# Editing a nanobody against a transcription activator effector-binding protein

The binder covers a mostly helical surface on a transcription activator effector-binding protein from Sphingobacteriaceae, possibly one domain of a larger protein. Aromatic and aliphatic side chains lie among acidic ones here, with loops at the margins. All structures and outcomes below are model predictions, not experimental measurements.

Target sequence: MKNQIIHSFPVIGITVRTSNADGSAAKDIPELWDRFWSANIAAQIPGVISNDVYSIYTAYDGDYTQPYTTLIGYRVENLDHIPEGLSGLLIEGGSYQQRSVKGNLLKGVVFDAWVDIWNSDIPRAYTSDFEVYGEKAQNPEDAVVDIYLSVKL

Starting nanobody: QVQLQESGGGLVQPGGSLRLSCAASGSTENIPRVGWYRQDPGKGRELVALIASSDKKDYAGSVKGRFTISRDNAKNTVYLEMSSLKPEDTAVYYCNAYRLKTVFRYEDFWGQGTQVTVSS

Predicted structure:
């Protein structure tokens, strides 16, 4: 785990409003991923600058126990043209705590990392948090996924 | 296919204890977490506790210190030990799991529920 400053950057993708507290996220987030791939959302996003897929948690009503928005998408050059049905988001610059999750994604290692985060005393800012699925995440049985948590200074 | 069966509900006095069981059968591989949820009539469903495949746990604030979730992998069973029960804990308790078919596709499974009633 390490803290770093990240400059703001734009993403375009698809979204869902959800919550952990009522169990909706356990259905809504996988369904959003299914839409992302089955509707070939990647082909609809203009100005993609990286093949990394971002899973972003944002617009929190409070902490992780309150409603929030999930966006799945790509980092783009700008937000000038957002296709119908897609959403744009500018990730706020600031201090983030980064951690890498290694393992078999089908065994739920990313979820396991989130349970650690929820049980921790990390001073989360709850602006936007995100998971990065890059080249090292392509083999699900032996993947590396980077998690970035917005934190207070 | 995964089948979940809850048991252990019942009527109990305030301050009492109950142990709920969620027995899983069928193809139980690739289940990243199991959760207990509860629902009062006419209200939305509420997460009570969850346990990850690594045995890491998280609890709703309203039950922290009173409820304990655990798992017996040999029996494919998840337990919810409930103590210091209050009338506001009265609800149908559901066990939930999902199985990952791929990293991004899942199957969602719910049990039938077990009633817990805490009455003075």
């Amino acid at each position: 785990m390490k803290n770093q400053i990240i400059h703001s950057f734009p993403v375009i993708g698809i979204t869902v409003r959800t919550s952990n507290a009522d169990g909706s996220a356990a259905k809504d987030i996988p369904e959003l991923w299914d839409r992302f791939w089955s509707a070939n959302i990647a082909a609809q996003i203009p100005g993609v600058i990286s093949n990394d897929v971002y899973s972003i948690y944002t617009a929190y009503d409070g902490d992780y126990t309150q409603p929030y928005t999930t966006l799945i998408g790509y980092r783009v050059e700008n937000l000038d043209h957002i296709p119908e049905g897609l959403s744009g988001l500018l990730i706020e610059g600031g201090s983030y705590q980064q951690r890498s999750v290694k393992g078999n994604l089908l065994k739920g290692v990313v979820f396991d990392a989130w349970v650690d985060i929820w049980n921790s005393d990390i001073p989360r800012a709850y602006t936007s948090d995100f998971e990065v699925y890059g080249e090292k995440a392509q083999n699900p049985e032996d993947a590396v996924v980077d998690i970035y948590l917005s934190v207070k200074l | 296919q995964v089948q979940l069966q809850e048991s252990g509900g019942g009527l109990v006095q305030p301050g009492g204890s109950l142990r709920l069981s969620c027995a899983a059968s069928g193809s139980t591989e690739n289940i990243p977490r199991v959760g207990w949820y509860r629902q009062d009539p006419g209200k939305g469903r509420e997460l009570v506790a969850l346990i990850a495949s690594s045995d890491k746990k998280d609890y709703a604030g309203s039950v922290k210190g009173r409820f304990t979730i655990s798992r017996d992998n040999a029996k494919n069973t998840v337990y919810l030990e409930m103590s210091s029960l209050k009338p506001e804990d009265t609800a149908v308790y559901y066990c939930n799991a999902y199985r990952l078919k791929t990293v991004f596709r899942y199957e969602d499974f719910w049990g039938q529920g077990t009633q817990v009633t805490v009455s003075s």

Numbering is sequential along each chain rather than by an antibody scheme, and edited positions always belong to the binder. Initially, CDR2 lies along the target helix running from F111 to N119, and CDR1 also meets target F111. CDR3 reaches the target's W33, W37, L105 and L106, while framework residues cover the target loop from A21 to G23. Each mutant is made from the running best and compared with it.

## Mutant 1

The edit K to T at position 57, in CDR2, is computed to be favorable. Both residues hydrogen-bond to target N119 through their backbone, so the contacts leave the gain unexplained. Threonine's preference for an extended backbone may help. T57 is carried forward.

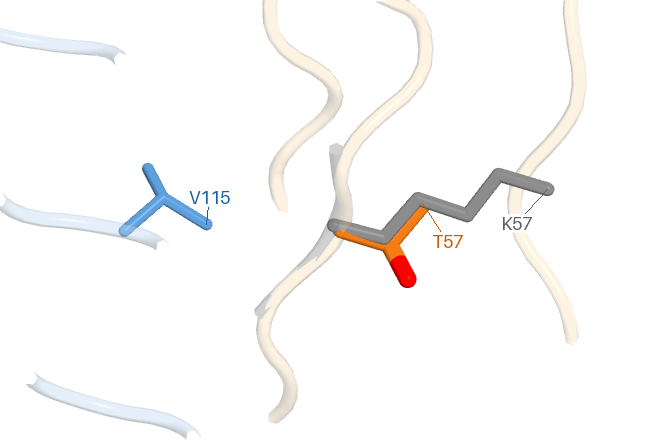
K to T at position 57 near target V115, with the old side chain gray, the new one orange and target residues blue. Only one of the repeated predictions is pictured each time, with dashes for its possible hydrogen bonds; the text counts only contacts that most of the models share.

## Mutant 2

With R to M at position 33 in CDR1 and L to F at position 100 in CDR3, the mutant scores below the running best. Binder M33 still lies against target F111, and F100 adds target G108 to the existing contact with L106. Elsewhere, contacts shift both ways, and binder D58 leaves target W118. The ring may be too bulky, though neither edit is isolated.

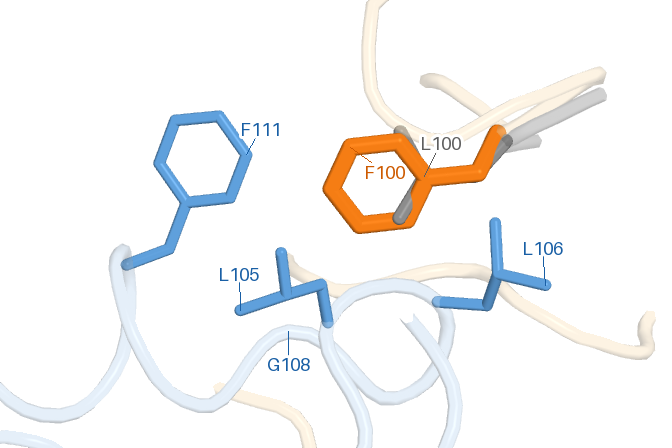
L to F at position 100, with target L105, L106, G108 and F111.

## Mutant 3

Changing A to T at position 52, in CDR2, leaves the ranking about level. Alanine touches only target F111, whereas threonine also reaches V115 and D112, hydrogen-bonding to the latter. Other contacts rearrange, including losses at target D22 and Y133, which may offset the new bond. A52 stays.

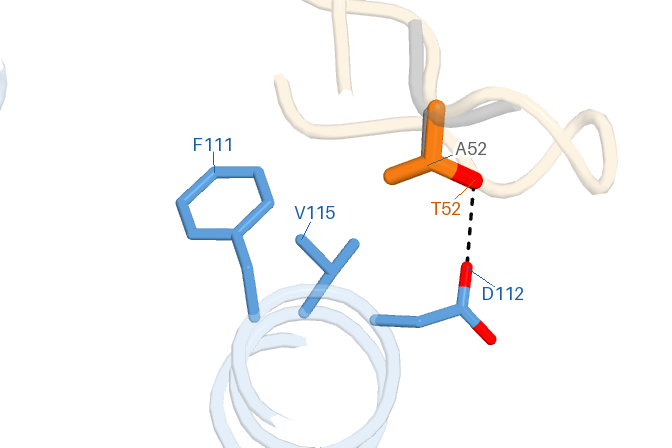
A to T at position 52, with target F111, D112 and V115.

## Mutant 4

Two CDR2 edits, L to I at position 50 and T to D at position 57, together rank lower. Isoleucine keeps target F111 and adds W118, while aspartate retains the backbone bond to target N119. The contacts show no reason for the decline. An added negative charge near an acidic helix is one possibility, and isoleucine's different branching is another.

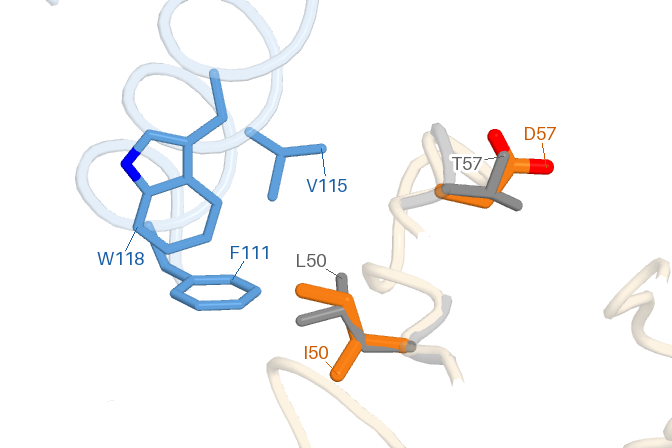
L to I at position 50 and T to D at position 57, with target F111, V115 and W118.

## Mutant 5

The edit L to R at position 100 makes the design less likely to bind, by the model. Arginine still rests against target L106, but brings a charge to a nonpolar contact without finding a salt bridge. Binder P32 gains target G108, while binder F104 loses target Y133. A neutral side chain seems better suited here.

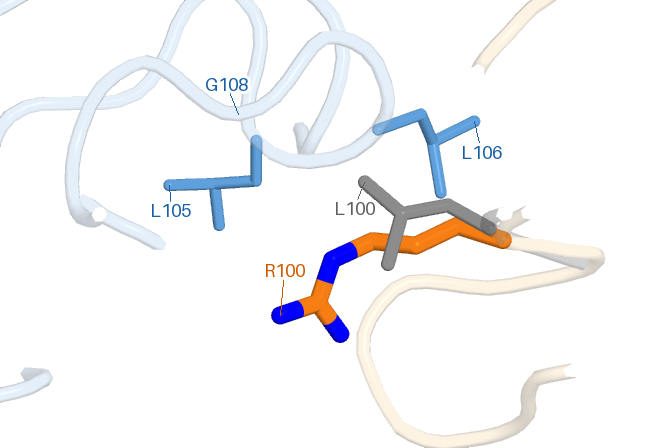
L to R at position 100, with target L105, L106 and G108.

## Mutant 6

Replacing D with L at position 58, in CDR2, scores above the running best. Aspartate hydrogen-bonds to target Y64 and sits against W118; leucine gives up the bond and keeps the tryptophan contact. A nonpolar side chain plausibly covers that ring at a lower cost than a carboxylate, which must shed water to do so. L58 is carried forward.

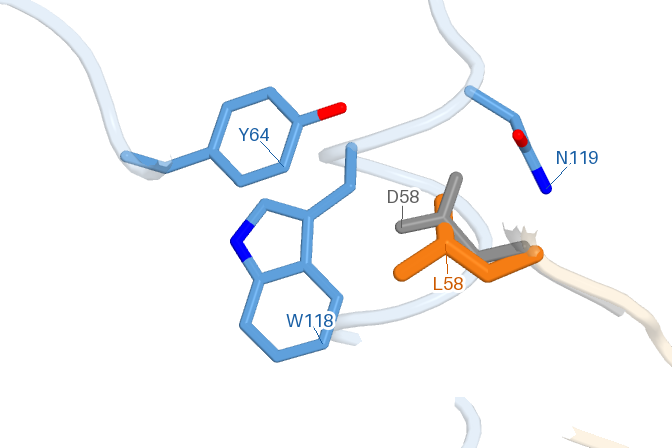
D to L at position 58, with target Y64, W118 and N119.

## Mutant 7

The edit K to H at position 56, in CDR2, is computed to be strongly unfavorable. Lysine forms salt bridges with target D112 and D116. Histidine, shorter and mostly uncharged, touches target V115 and D116 but bridges to neither aspartate. Losing that charge pairing is the likely cause, and K56 stays.

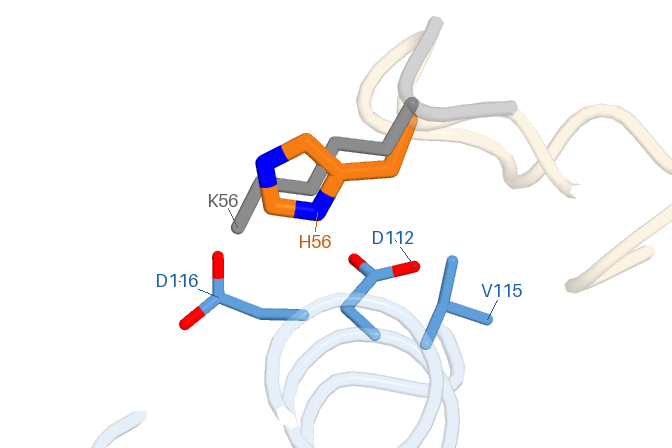
K to H at position 56, with target D112, V115 and D116.

## Mutant 8

With L to E at position 50, the design ranks lower. Leucine sits against target F111, which glutamate hardly reaches. Binder Y106 gains a hydrogen bond to the backbone of target K27, but this apparently cannot make up for trading nonpolar contact for a charge beside the ring.

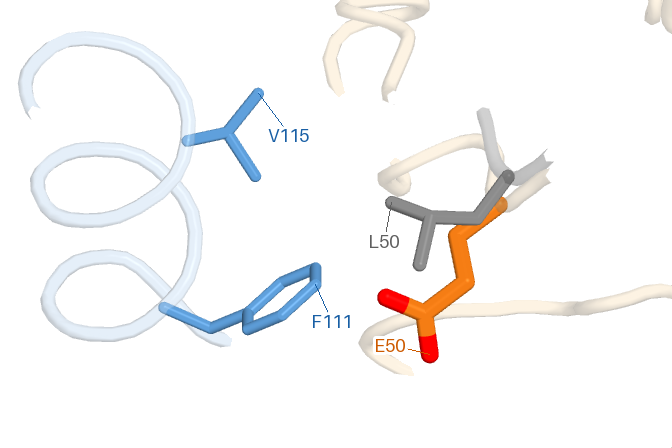
L to E at position 50, with target F111 and V115.

## Mutant 9

In CDR3, V to P at position 103 and R to T at position 105 together make the design more likely to bind, by the model. Proline keeps valine's contacts with target L105 and P140. Threonine gives up arginine's salt bridge to target D34 and only grazes that residue and P30. Proline may stiffen the loop in a useful shape, but the credit cannot be divided. Both edits are carried forward.

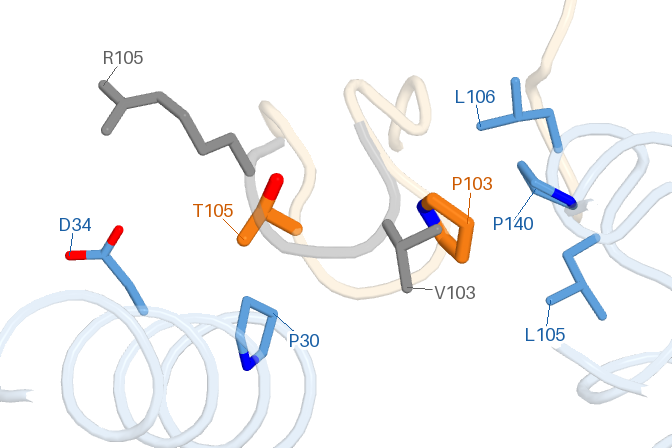
V to P at position 103 and R to T at position 105, with target P30, D34, L105, L106 and P140.

## Mutant 10

Combining K to P at position 56 with F to L at position 104, in CDR3, scores far below the running best. Proline touches target D112 and V115 but forms no salt bridges. Leucine keeps target W33 and Y133 yet falls short of W37. Binder S53 gains hydrogen bonds to target D112, with no evident rescue. Since replacing K56 alone is already very costly, the share due to position 104 is unknown.

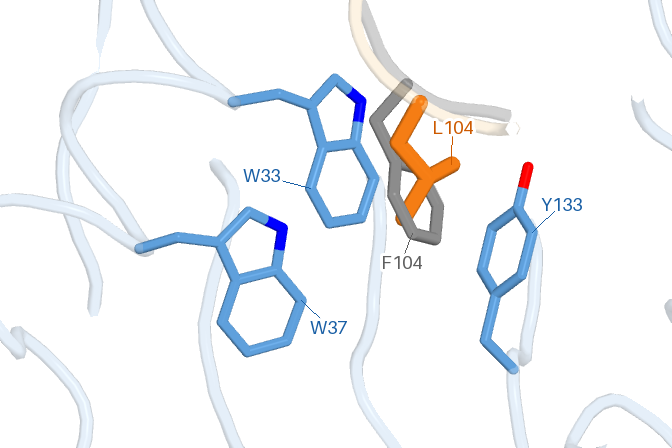
F to L at position 104, with target W33, W37 and Y133.

## Mutant 11

The pair R to M at position 33 and L to M at position 100 scores about even with the running best. The methionines preserve the contacts with target F111 and L106, respectively, and binder T105 settles against target D34. This points toward phenylalanine as the problem in mutant 2, although the background has since changed. Neither edit is kept.

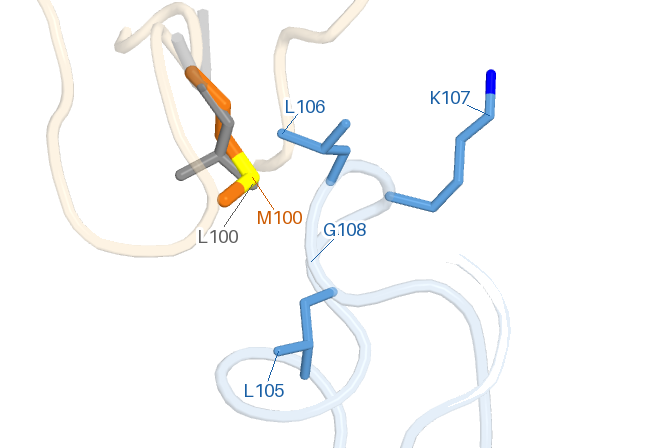
L to M at position 100, with target L105, L106, K107 and G108.

## Mutant 12

Together, R to L at position 33 and Y to S at position 98, in CDR3, are computed to be unfavorable. Binder L33 still meets target F111, but serine scarcely reaches target A26, which tyrosine covers. Binder L50 and A52 both lose target F111, and binder Y106 gains it. This reshuffling around the ring may matter more than either direct change.

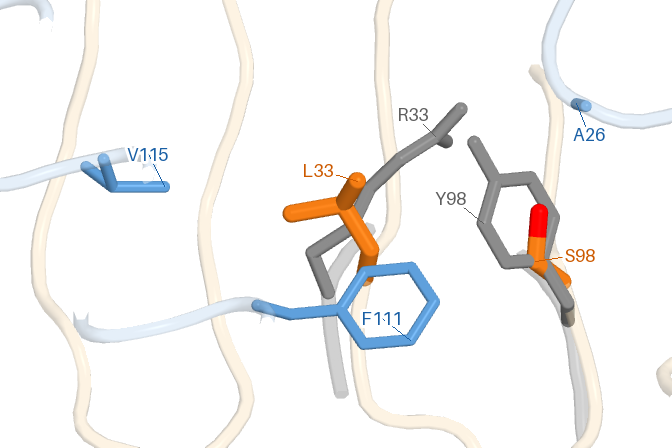
R to L at position 33 and Y to S at position 98, with target A26, F111 and V115.

## Mutant 13

On its own, Y to N at position 98 makes no clear difference to the ranking. Asparagine all but loses target A26, while binder T105 gains target D34. The tyrosine contact appears dispensable, which casts some suspicion on L33 in the previous mutant, though serine is never tried alone. Y98 stays.

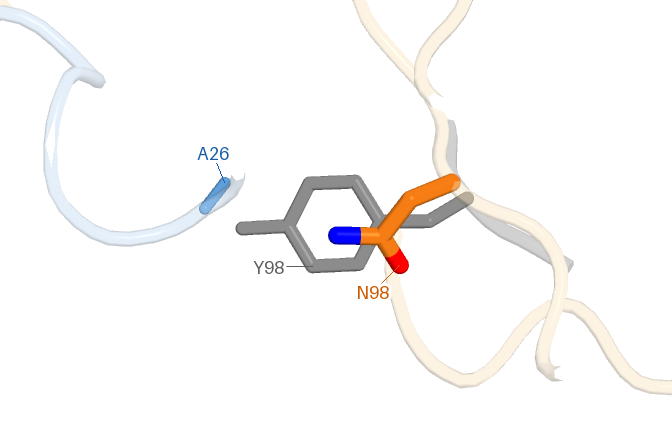
Y to N at position 98, with target A26.

## Mutant 14

With P to V at position 32, in CDR1, and K to Y at position 56, the design is much less likely to bind, by the model. Valine meets target G108 in place of proline's partner, F111. Tyrosine lies against target V115 and D116 without lysine's salt bridges. The drop fits the other K56 replacements, but valine may contribute.

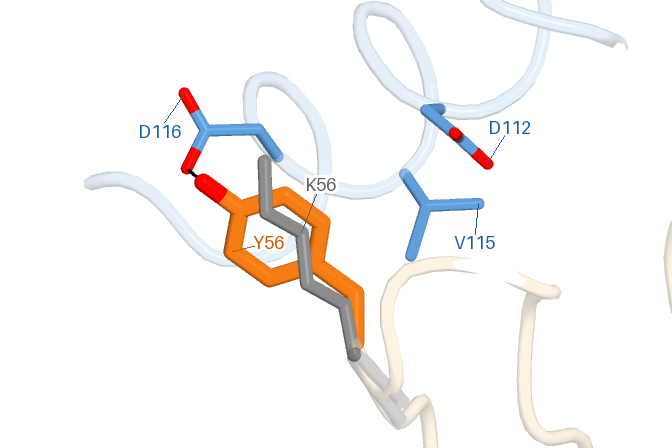
K to Y at position 56, with target D112, V115 and D116.

## Mutant 15

The mutant carrying P to W at position 32 and T to F at position 105 ranks far lower. Tryptophan keeps target F111 and adds G108, while phenylalanine only brushes target D34. Binder R45 gains a hydrogen bond to the backbone of target D22, but binder K56 loses its salt bridge to target D112. Either bulky ring could be nudging the binder out of position.

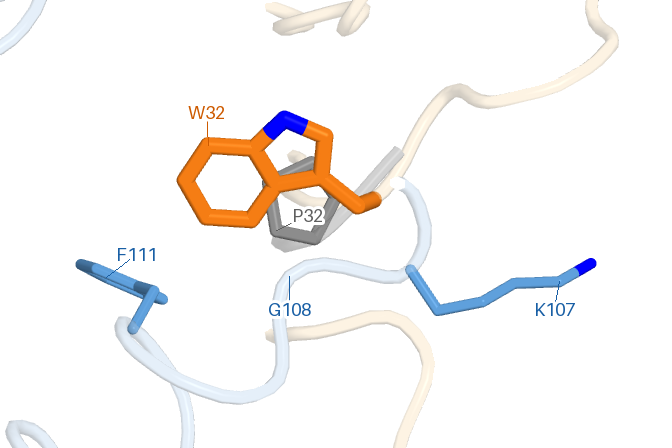
P to W at position 32, with target K107, G108 and F111.

## Mutant 16

Pairing P to V at position 32 with T to P at position 102, in CDR3, is computed to be highly unfavorable. Position 32 trades target F111 for K107. The new proline presses on target L106, which threonine only skims, but binder P103 loses target L105 and P140. The salt bridge from binder K56 to target D112 also breaks. Consecutive prolines may distort CDR3, and losing P32 may unsettle CDR1.

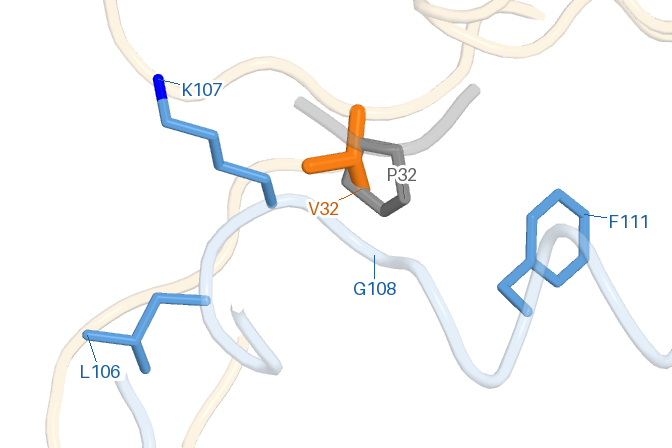
P to V at position 32, with target L106, K107, G108 and F111.

## Mutant 17

Two CDR3 edits, Y to A at position 106 and D to T at position 108, together rank higher. Alanine retains tyrosine's contact with target P30. Threonine hydrogen-bonds to the backbone of target A26, where aspartate has no stable partner. Binder P32 also gains target G108, and binder T105 gains target D34. Less bulk and a new bond may seat the loop more closely, though neither edit is tested alone. Both are carried forward.

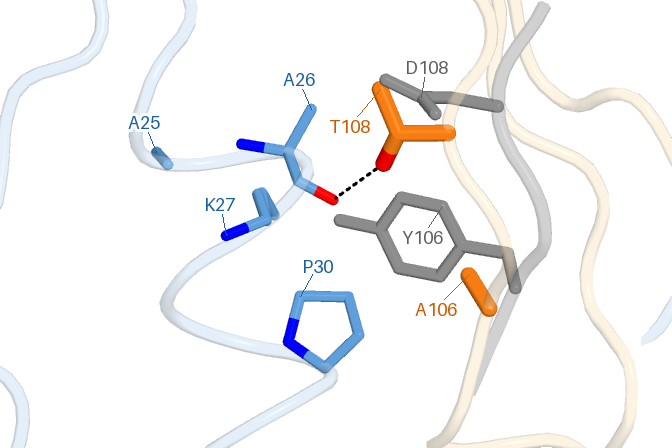
Y to A at position 106 and D to T at position 108, with target A25, A26, K27 and P30.

## Mutant 18

With L to F at position 58 and T to D at position 105, the mutant scores far below the running best. Phenylalanine keeps target W118 and adds Y64. Aspartate loses threonine's contacts with target W33 and D34, perhaps repelled by the latter. Binder L50 also leaves target F111, and binder P32 leaves target G108. Charge repulsion and crowding by the larger ring are both plausible.

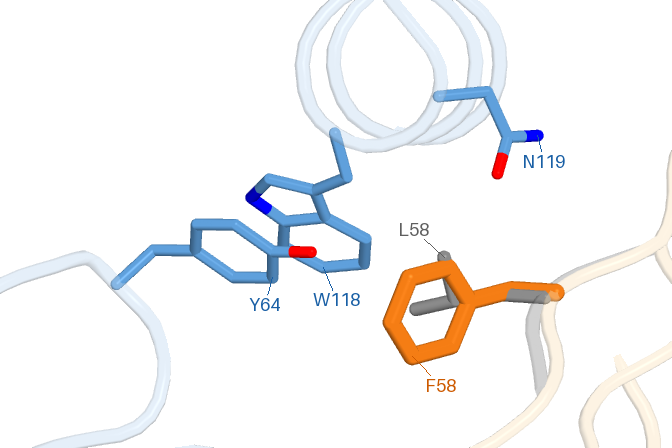
L to F at position 58, with target Y64, W118 and N119.

## The overall best

Mutant 17 ranks far higher than the starting design, and its interface is predicted with confidence. It carries T57 and L58 in CDR2, and P103, T105, A106 and T108 in CDR3.

Final sequence: QVQLQESGGGLVQPGGSLRLSCAASGSTENIPRVGWYRQDPGKGRELVALIASSDKTLYAGSVKGRFTISRDNAKNTVYLEMSSLKPEDTAVYYCNAYRLKTPFTAETFWGQGTQVTVSS

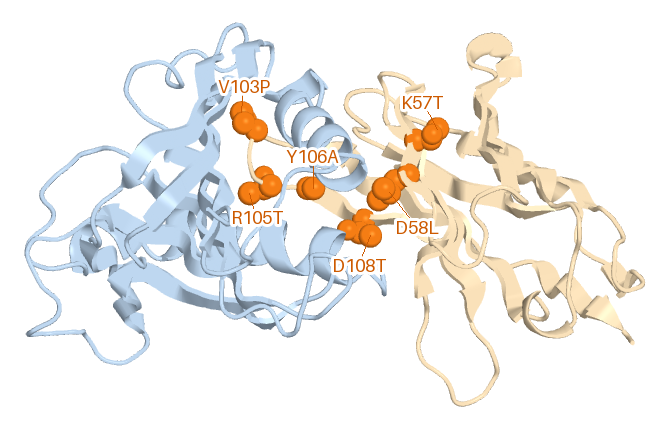
The final complex, with the target pale blue, the binder pale orange and side chains that differ from the start as orange spheres.

## What the predictions favor

The clearest preference is a long, positive side chain at binder position 56, paired with target D112 and D116. Every mutant that replaces this lysine or breaks its bridge to D112 ranks far lower.

Nearby, the predictions favor nonpolar cover of moderate size: binder L50 on target F111, L58 on target W118 and L100 on target L106, where methionine also seems tolerated. Binder P32 is worth retaining beside target F111, although its replacements all come with other edits. Threonine is preferred to lysine at position 57, whose contact is through the backbone.

In CDR3, binder F104 spans target W33, W37 and Y133, so an aromatic is the cautious choice. Around it, the favored combination is compact and neutral: proline at 103, threonine at 105, alanine at 106 and a hydrogen-bonding threonine at 108.

The predictions argue against glutamate at position 50 and arginine at 100. Less certainly, they discourage aspartate at 57 or 105, proline at 102, and large rings at 32, 58, 100 or 105. An added contact is not enough to raise a design's rank here, and side chains that preserve the pairing with target D112 and D116 and the cover on F111 are the safer choice.